The surface this binder covers is mostly helical, with exposed aromatic rings, a patch of leucine, valine and glycine, and several glutamates. It belongs to a DUF7674 domain-containing protein from Zooshikella ghanwensis. The starting binder is an 86-residue minibinder that lays its first two helices against it.

Target sequence: MSQSEFVYKLLSVCGGISSRWAGHLEFWEGEEAGHYNDMAVIVSYVVDSRVNNATDEFEVIFAIVEDAVNSSIRDTSELAIIGFLEGILLVGSHKGLTSKDFNDWLGVASNKSILELEQYFEGNT

Starting binder: MYFSRRLLEMRAFIDRAVARFDKLSEDKRAKFAKKFADPAQIYLDFLEYYIKRTKDEKEREEFEELKEKLKKVIKEMDEAIKKKKR

The predicted pose of the binder on its target:
């Protein structure tokens, strides 16, 4: 699964994202934003959905993320880990969330990645 | 983790926000600001996070530079909203 296919798959299951996505496309005036900029829009949507307890889509969203974390395409797995997983933790922390608020939907590889991310930042000297 | 790709894409967003805002007439600046100030705030949150976490002084300096540029355009956007509303 390519980075573009990963982003497209997420968009297809984010039923309430269309207004945010249209604004994103308008900002870039038809130019490509980059996959990390694309992911920031999805991350914002997912975090706001969690804050509002609107989690009906999360089983499918996080299953797609798990597949991307397990992808043999390194650019795709990095986008899933750094773009999505780190993104929801960072943006979520400004809204009172922690990784525990996503535990019900995180797959095995996604959880491992979050633990490694947390160890990296805590273990730095 | 590879900060270079994220840094490049955040810089592109910030540079585009500045360039588009600067080209707009007063009437259009408020409309632009109402649409894009909130998305821009998300990038400020990312920058503050990375500034605290990175151990590379060169990367920290680049994130600090971007943060100041972004804060300036967000402030100008907020001012445009205030001038145009009533």
């Amino acid at each position: 699964m390519s980075q573009s296919e990963f982003v497209y798959k997420l968009l297809s299951v984010c039923g309430g994202i269309s207004s945010r996505w249209a604004g994103h496309l308008e900002f870039w005036e038809g130019e490509e934003a980059g996959h990390y900029n694309d992911m920031a829009v999805i991350v914002s949507y997912v975090v706001d959905s969690r804050v509002n307890n609107a989690t009906d889509e999360f089983e499918v969203i996080f299953a797609i993320v798990e597949d991307a974390v397990n992808s043999s395409i390194r650019d795709t797995s990095e986008l899933a880990i750094i773009g999505f997983l780190e993104g929801i933790l960072l943006v979520g922390s400004h809204k009172g969330l922690t990784s525990k608020d996503f535990n019900d939907w995180l797959g095995v590889a996604s959880n491992k990645s979050i633990l490694e991310l947390e160890q990296y930042f805590e273990g730095n000297t | 983790m590879y900060f270079s790709r994220r840094l490049l894409e955040m810089r592109a967003f910030i540079d585009r926000a500045v360039a588009r805002f600067d080209k707009l007439s007063e009437d259009k600046r408020a409309k632009f600001a109402k649409k894009f100030a909130d998305p821009a705030q998300i990038y400020l949150d990312f920058l503050e996070y990375y500034i605290k976490r990175t151990k590379d002084e060169k990367e920290r300096e680049e994130f600090e530079e971007l943060k100041e540029k972004l804060k300036k355009v967000i402030k100008e956007m907020d001012e445009a909203i205030k001038k145009k509303k009533r």

All structures here are predictions, and every verdict on binding is computed from their interfaces rather than measured. Each variant is compared with the reference, the best design up to that point. Replacements always refer to the binder, and the residues they contact belong to the target.

The first variant is F36->L/K55->N. In helix 2, F36 rests against the target's F27, while K55, in a loop, touches T125. The pair is predicted to diminish binding greatly. L36 still meets F27, but N55 only grazes N124. Losing a ring against F27 may matter, though the two replacements cannot be judged separately.

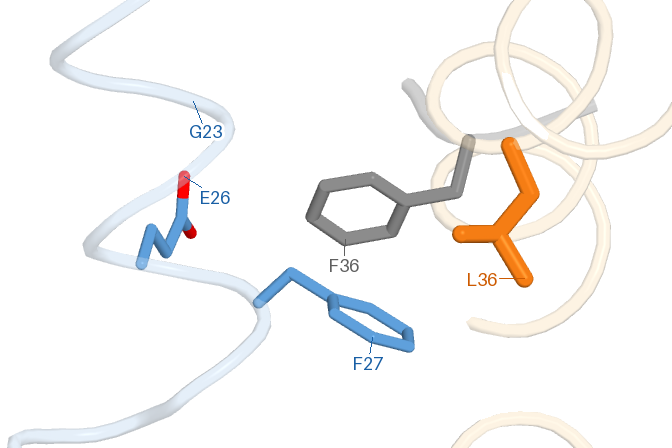
F36->L near target G23, E26 and F27, with the old side chain gray, the new one orange and target residues blue. The close-ups each come from a single predicted structure, whose polar contacts are dashed; the description keeps to bonds found in a majority of the models.

A17->K/Y43->W enlarges two interface residues. A17 in helix 1 lies against F27, and Y43 in helix 2 touches and hydrogen-bonds to N37. By the model, this variant is far less likely to bind. It cannot be placed reliably on the target, so crowding by either larger side chain is only a guess.

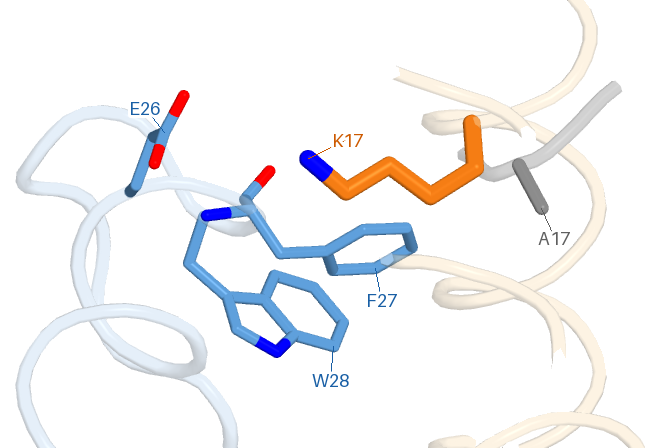
A17->K near target E26, F27 and W28, with the variant laid onto the reference's pose.

In F13->H/Y49->V, helix 1 gives up a phenylalanine touching F27 and W28, and helix 2 a tyrosine touching E86, L90 and F121. Predicted binding is about the same. H13 keeps both aromatic partners, and V49 lies against Y120 and F121, suggesting some latitude at both positions.

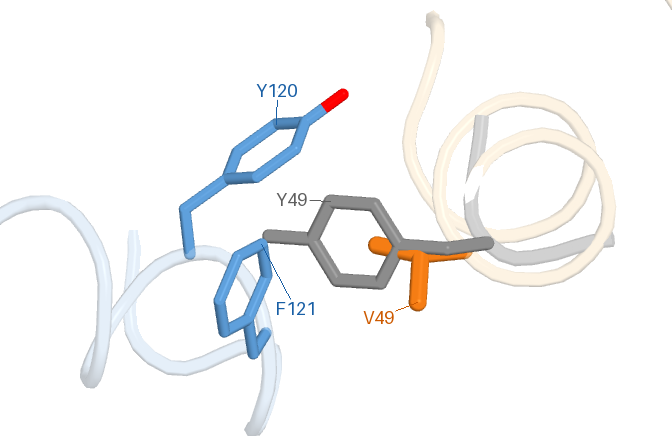
Y49->V near target Y120 and F121, with the old binder laid onto the new pose.

Y43->A/Y50->H replaces two tyrosines of helix 2, hydrogen-bonded to N37 and E86 respectively. The result is far inferior by the score. H50 still bonds to E86, whereas A43 has no lasting target contact. The lost bond to N37 is a plausible cause, although contacts also shift elsewhere.

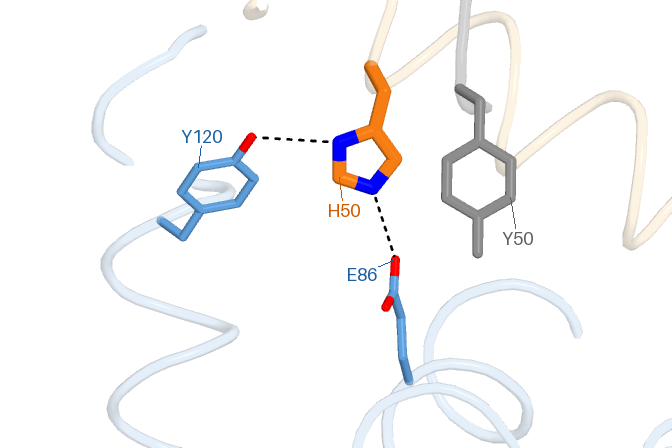
Y50->H near target E86 and Y120.

Next comes M1->Y/E9->Y. M1 has no settled partner. E9, in helix 1, lies against G34 and Y36, and its side chain hydrogen-bonds to the backbone of H35, Y36 and N37. This variant is predicted to bind much more weakly. Y1 stays clear of the target, and Y9 touches the same stretch but keeps only the bond from its own backbone to N37. A carboxylate can accept hydrogen bonds from several backbone NH groups at once, which tyrosine probably cannot imitate here.

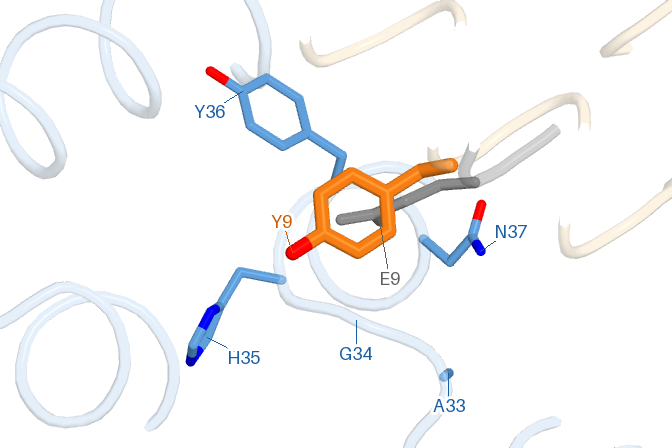
E9->Y beside the target stretch from A33 to N37.

R16->K/F36->H changes two neighbors of the target's F27. Both touch that ring, and R16 in helix 1 also contacts W28 and forms salt bridges with E29 and E31. The combination is predicted to boost binding. K16 preserves these contacts and also lies along E29, while H36 stays on F27 and adds a hydrogen bond to E26. The binder's R20 takes over a salt bridge to E26 from K35. Histidine may suit this spot by offering both a flat ring and a polar edge, but neither replacement is tested alone. Both are carried into the new reference.

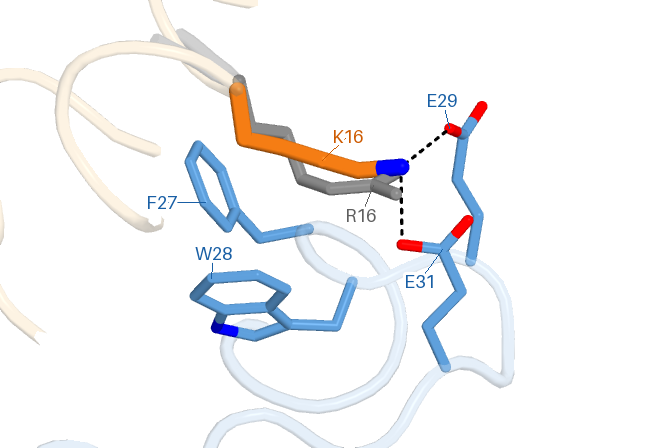
R16->K among target F27, W28, E29 and E31.

F13->W/Y49->H swaps two rings, the first lying on F27 and W28, the second now on E86 and L90. The model sees little difference in the likelihood of binding. W13 keeps the same partners, and H49 bonds to E86 while touching L90 and F121. The new rings seem to do comparable work, and neither is kept.

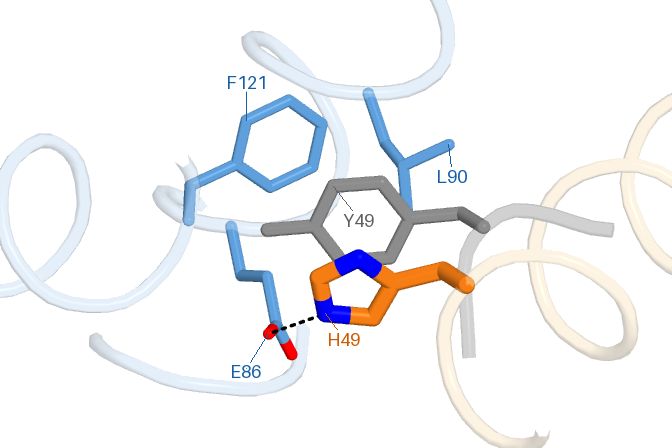
Y49->H near target E86, L90 and F121.

Y2->N/R6->I/E9->A alters the binder's N-terminal end. Y2 touches I82, R6 rests on Y36 and bonds to the backbone of I82, and E9 holds the backbone from H35 to N37. Together these replacements are expected to hurt. N2 merely brushes E78 and I82, I6 lies against Y36 and I82, and A9 retains only its backbone bond to N37. The missing carboxylate is again a suspect, though the lost ring at position 2 may contribute.

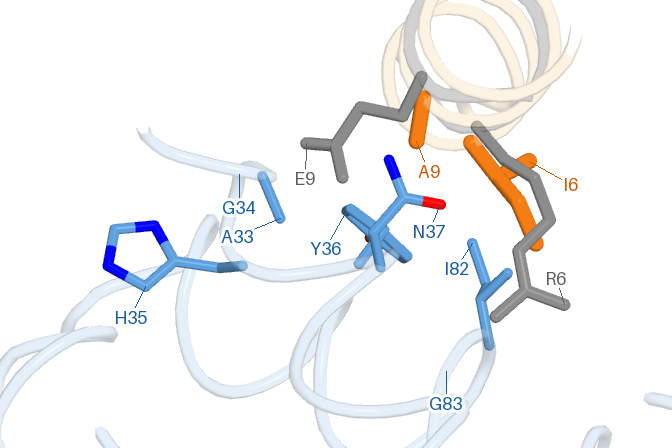
E9->A and R6->I near target A33 to N37, I82 and G83.

With E9->L/K16->Y, two charges in helix 1 are removed: the glutamate bonded to the target backbone and the lysine paired with E29 and E31. Predicted binding falls sharply. No dependable pose emerges, so contacts cannot explain the result, but neither new side chain has the charge those interactions use.

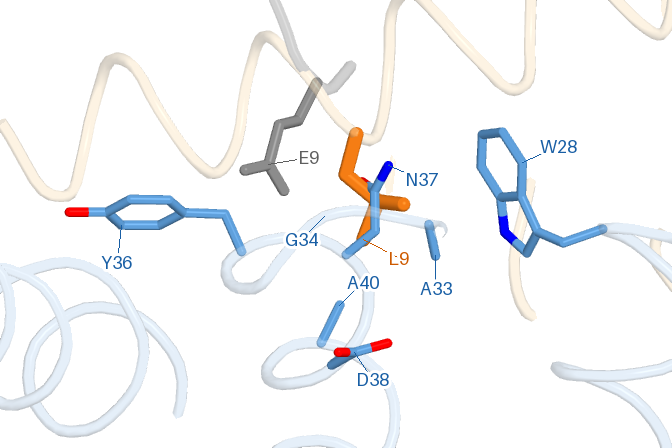
E9->L near target W28, G34, Y36 and N37, with the variant laid onto the reference's pose.

E9->L/R20->K/Y49->K touches both helices. Alongside E9's backbone partners, it involves Y49's contacts with E86 and L90, and R20, which bonds to the backbone of E26 and F27 and forms salt bridges with E26 and E29. By the model, binding becomes far less likely. L9 touches only Y36, and K49 only L90. K20 meets F27 and pairs with E29 but loses the other polar links. Positive charge alone may not replace arginine's several hydrogen-bond donors, though the loss of E9 could account for much of the decline.

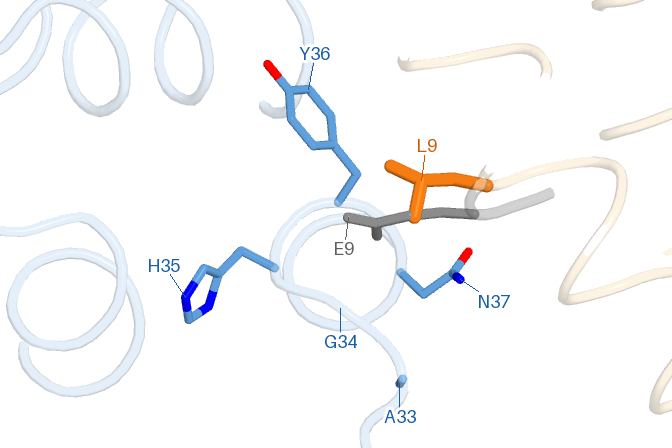
E9->L beside target A33, G34, H35, Y36 and N37.

R53->H/K85->N replaces an arginine in helix 2 that rests on F121 and a lysine in helix 3 with no stable target contact. This is expected neither to help nor to hurt. H53 touches F121 and T125, apparently an adequate substitute, and N85 remains off the interface.

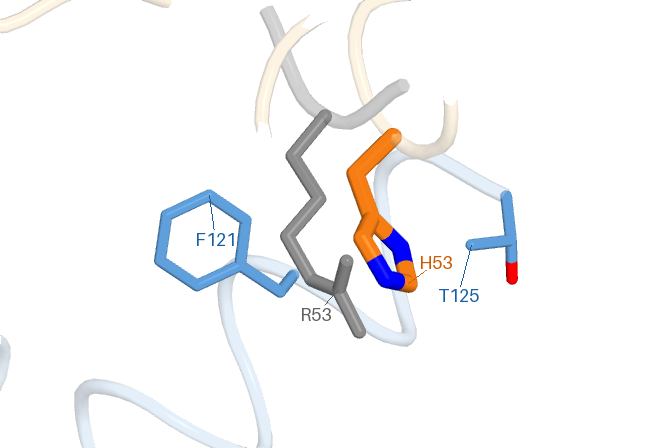
R53->H near target F121 and T125.

The next variant is F13->W/P39->M/D45->I. F13 lies on F27 and W28, while in helix 2, P39 has no regular partner and D45 touches H94. It is predicted to bind more tightly. W13 keeps both aromatic neighbors, M39 reaches A40 and V41, and I45 contacts L90 as well as H94. Methionine and isoleucine probably cover this largely nonpolar surface better than proline and aspartate. Since F13->W earlier made little difference alongside Y49->H, the helix 2 replacements are the likelier source of the gain, though none is isolated. All three enter the reference.

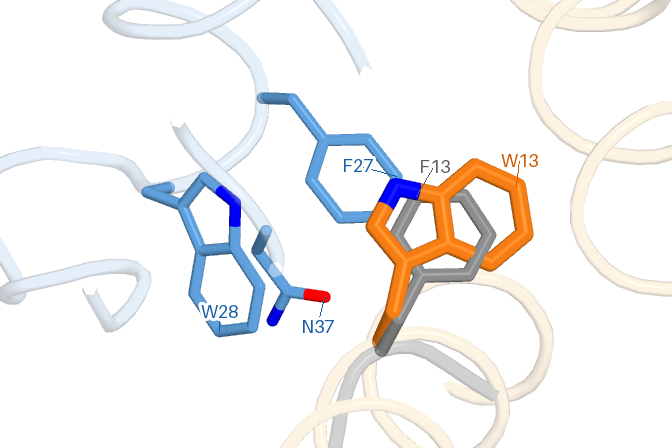
F13->W near target F27, W28 and N37.

In F3->Y/Y49->H, F3 is a loop residue without a consistent partner, and Y49 now bonds to E86 and lies against E86, L90 and F121. The variant is about level with the reference by the score. Y3 finds no partner either, and H49 preserves the hydrogen bond and the contacts with L90 and F121, which may be why so little changes.

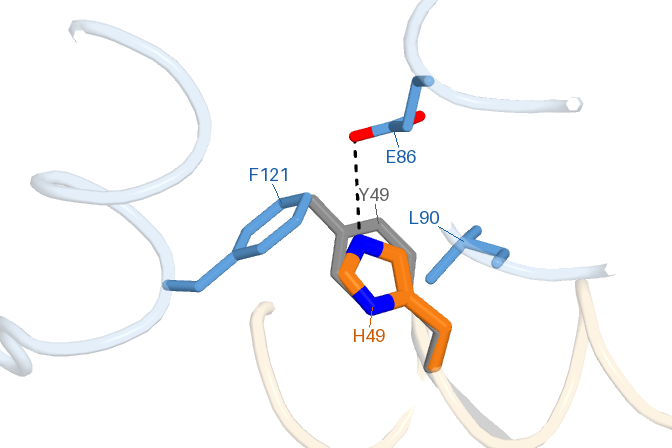
Y49->H alongside target E86, L90 and F121.

M1->L/F3->Y is confined to the N-terminal loop, where M1 now touches Y120 and F3 is unengaged. Predicted binding hardly moves. L1 loses Y120 and Y3 only skims E86, suggesting that these two positions contribute little.

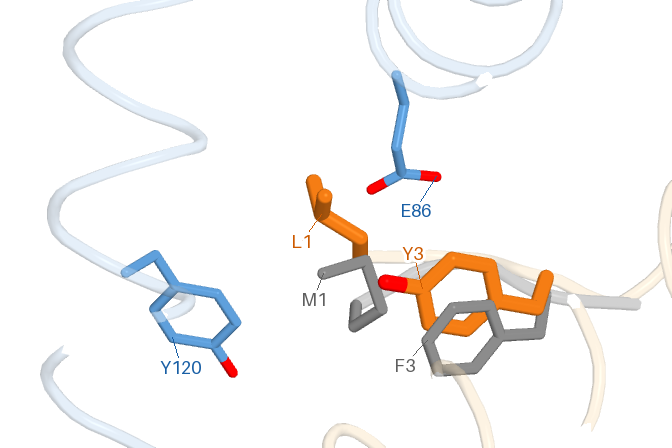
M1->L and F3->Y near target E86 and Y120.

K31->E/Y49->H/R53->H lies entirely in helix 2. K31 has no lasting target contact, Y49 spans E86, L90 and F121, and R53 now rests on Y120 and F121. The model rates it about as likely to bind as the reference. E31 of the binder stays off the interface, H49 keeps the bond to E86, and both histidines touch F121. Contact between position 53 and Y120 appears dispensable.

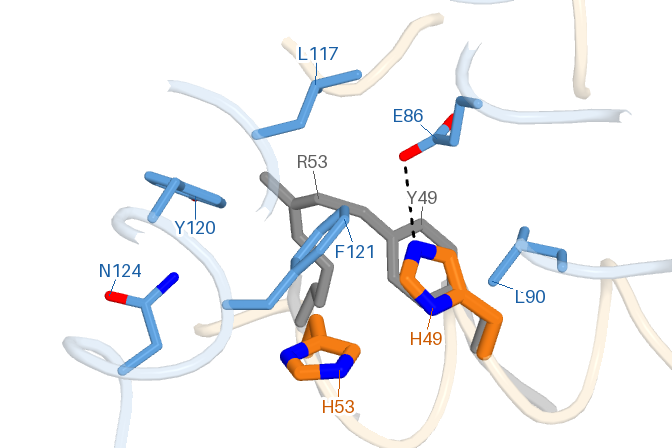
R53->H and Y49->H near target E86, L90, Y120 and F121.

A17->K/R20->L/R53->E replaces the alanine against F27, the arginine linked to E26, F27 and E29, and the arginine on Y120 and F121. It is expected to hurt badly. K17 and L20 both touch F27, but all of R20's hydrogen bonds and salt bridges vanish. E53 leaves F121 and bonds to Y120 and N124. Losing R20's network is a reasonable explanation, although A17->K has also appeared in another much poorer variant, and E53 adds negative charge near an acidic target.

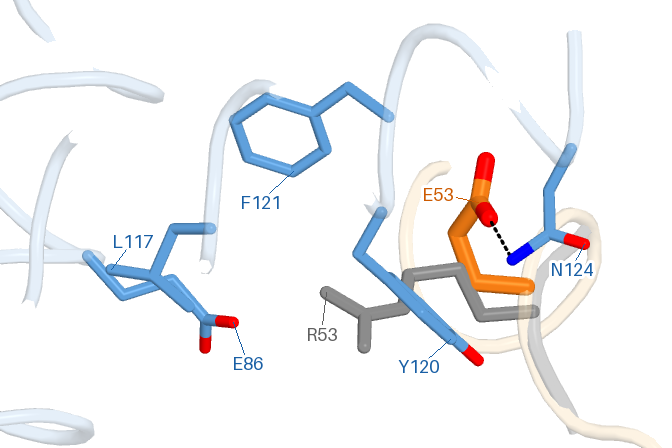
R53->E near target E86, Y120, F121 and N124.

M1->L/F3->Y/R6->I combines the earlier loop pair, where only M1 touches the target, with replacement of the arginine that lies on Y36 and bonds to I82. Binding is predicted to stay much the same. L1 leaves Y120, Y3 meets I82, and I6 rests against Y36 and I82, while the binder's Y50 loses its bond to E86. Nonpolar contact may make up for the missing hydrogen bonds.

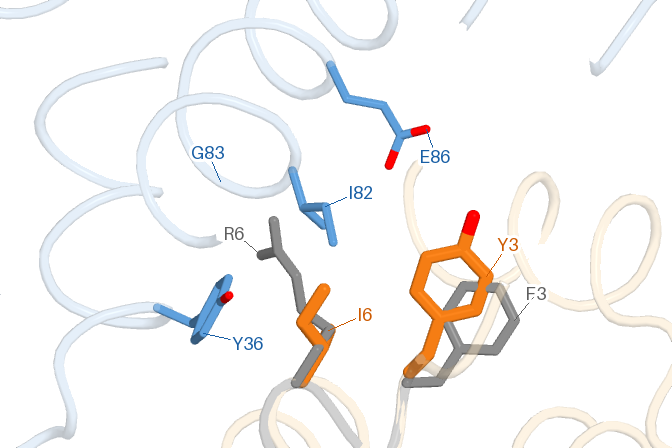
R6->I and F3->Y near target Y36, I82, G83 and E86.

K28->E/Y49->H/R53->H reverses a charge in helix 2 that has no fixed partner, and again replaces the tyrosine on E86, L90 and F121 and the arginine on Y120 and F121. By the score, it is neither superior nor inferior. E28 remains unengaged and both histidines meet F121. H49 touches L90 but makes no bond to E86 this time, so that bond seems optional.

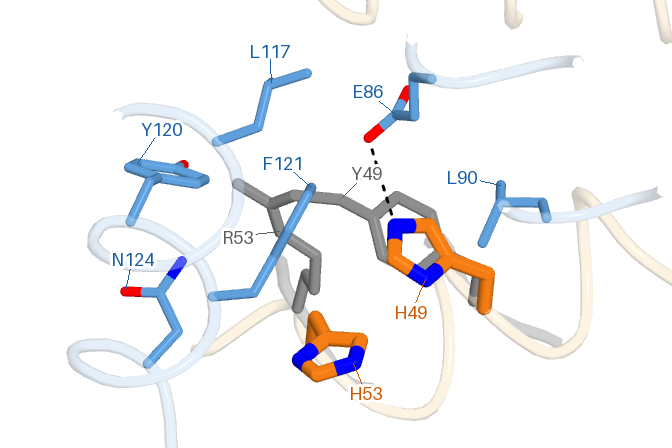
R53->H and Y49->H beside target E86, L90, Y120 and F121.

R6->I/R53->H removes two arginines, one contacting Y36 and I82, the other Y120 and F121. The prediction is essentially unchanged. I6 keeps both partners without the hydrogen bond, H53 keeps F121, and Y50 again lets go of E86. This tolerance for I6 suggests that the decline with Y2->N/R6->I/E9->A came from position 9 or 2, although the reference was different then.

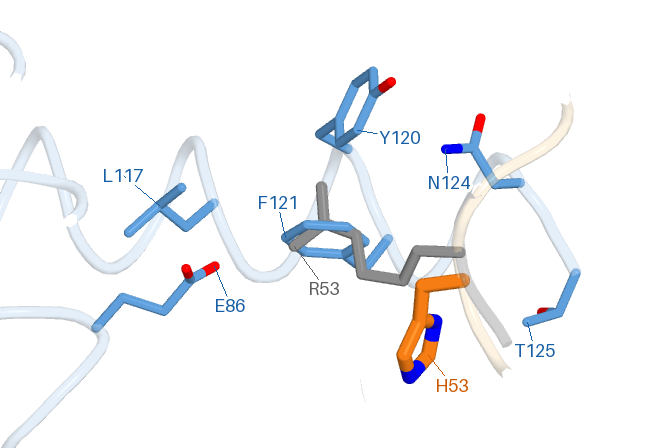
R53->H near target Y120, F121, N124 and T125.

The best design overall is the current reference, which carries F13->W/R16->K/F36->H/P39->M/D45->I. It is predicted to bind much more tightly than the starting binder, and its interface is modelled with confidence.

Final binder: MYFSRRLLEMRAWIDKAVARFDKLSEDKRAKFAKKHADMAQIYLIFLEYYIKRTKDEKEREEFEELKEKLKKVIKEMDEAIKKKKR

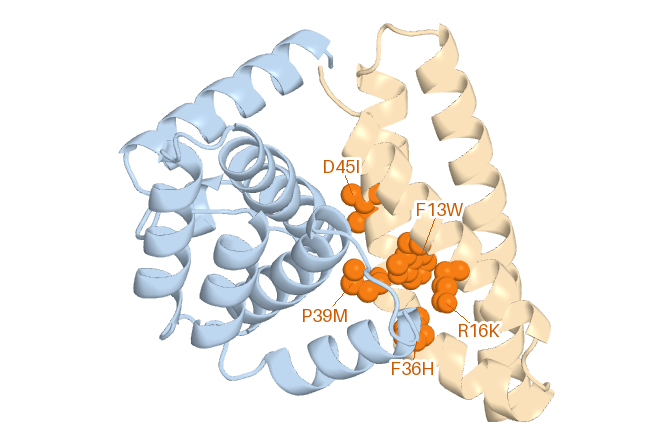
The whole final complex, with the target pale blue, the binder pale orange and side chains that differ from the start as orange spheres.

The predictions favor a binder that combines well-placed polar groups with nonpolar cover, though combined replacements leave individual contributions uncertain. Helix 1 does best with glutamate at 9 to hold the target backbone from H35 to N37, a positive side chain at 16 for E29 and E31, and arginine at 20 for E26, E29 and the nearby backbone. Around the target's F27 and W28, the favored arrangement has rings at 13 and 36 and a small residue at 17. Helix 2 does best with Y43 bonded to N37 and nonpolar side chains at 39 and 45, which, with the untested I42 and F46, cover the target's A40, V41, L90 and V91.

Binder positions 1, 3, 6, 28, 31, 49, 53 and 85 accept at least some replacements with little predicted effect. The changes to avoid are those that recur in poorer variants: removing E9, replacing R20 or Y43, and putting lysine at 17.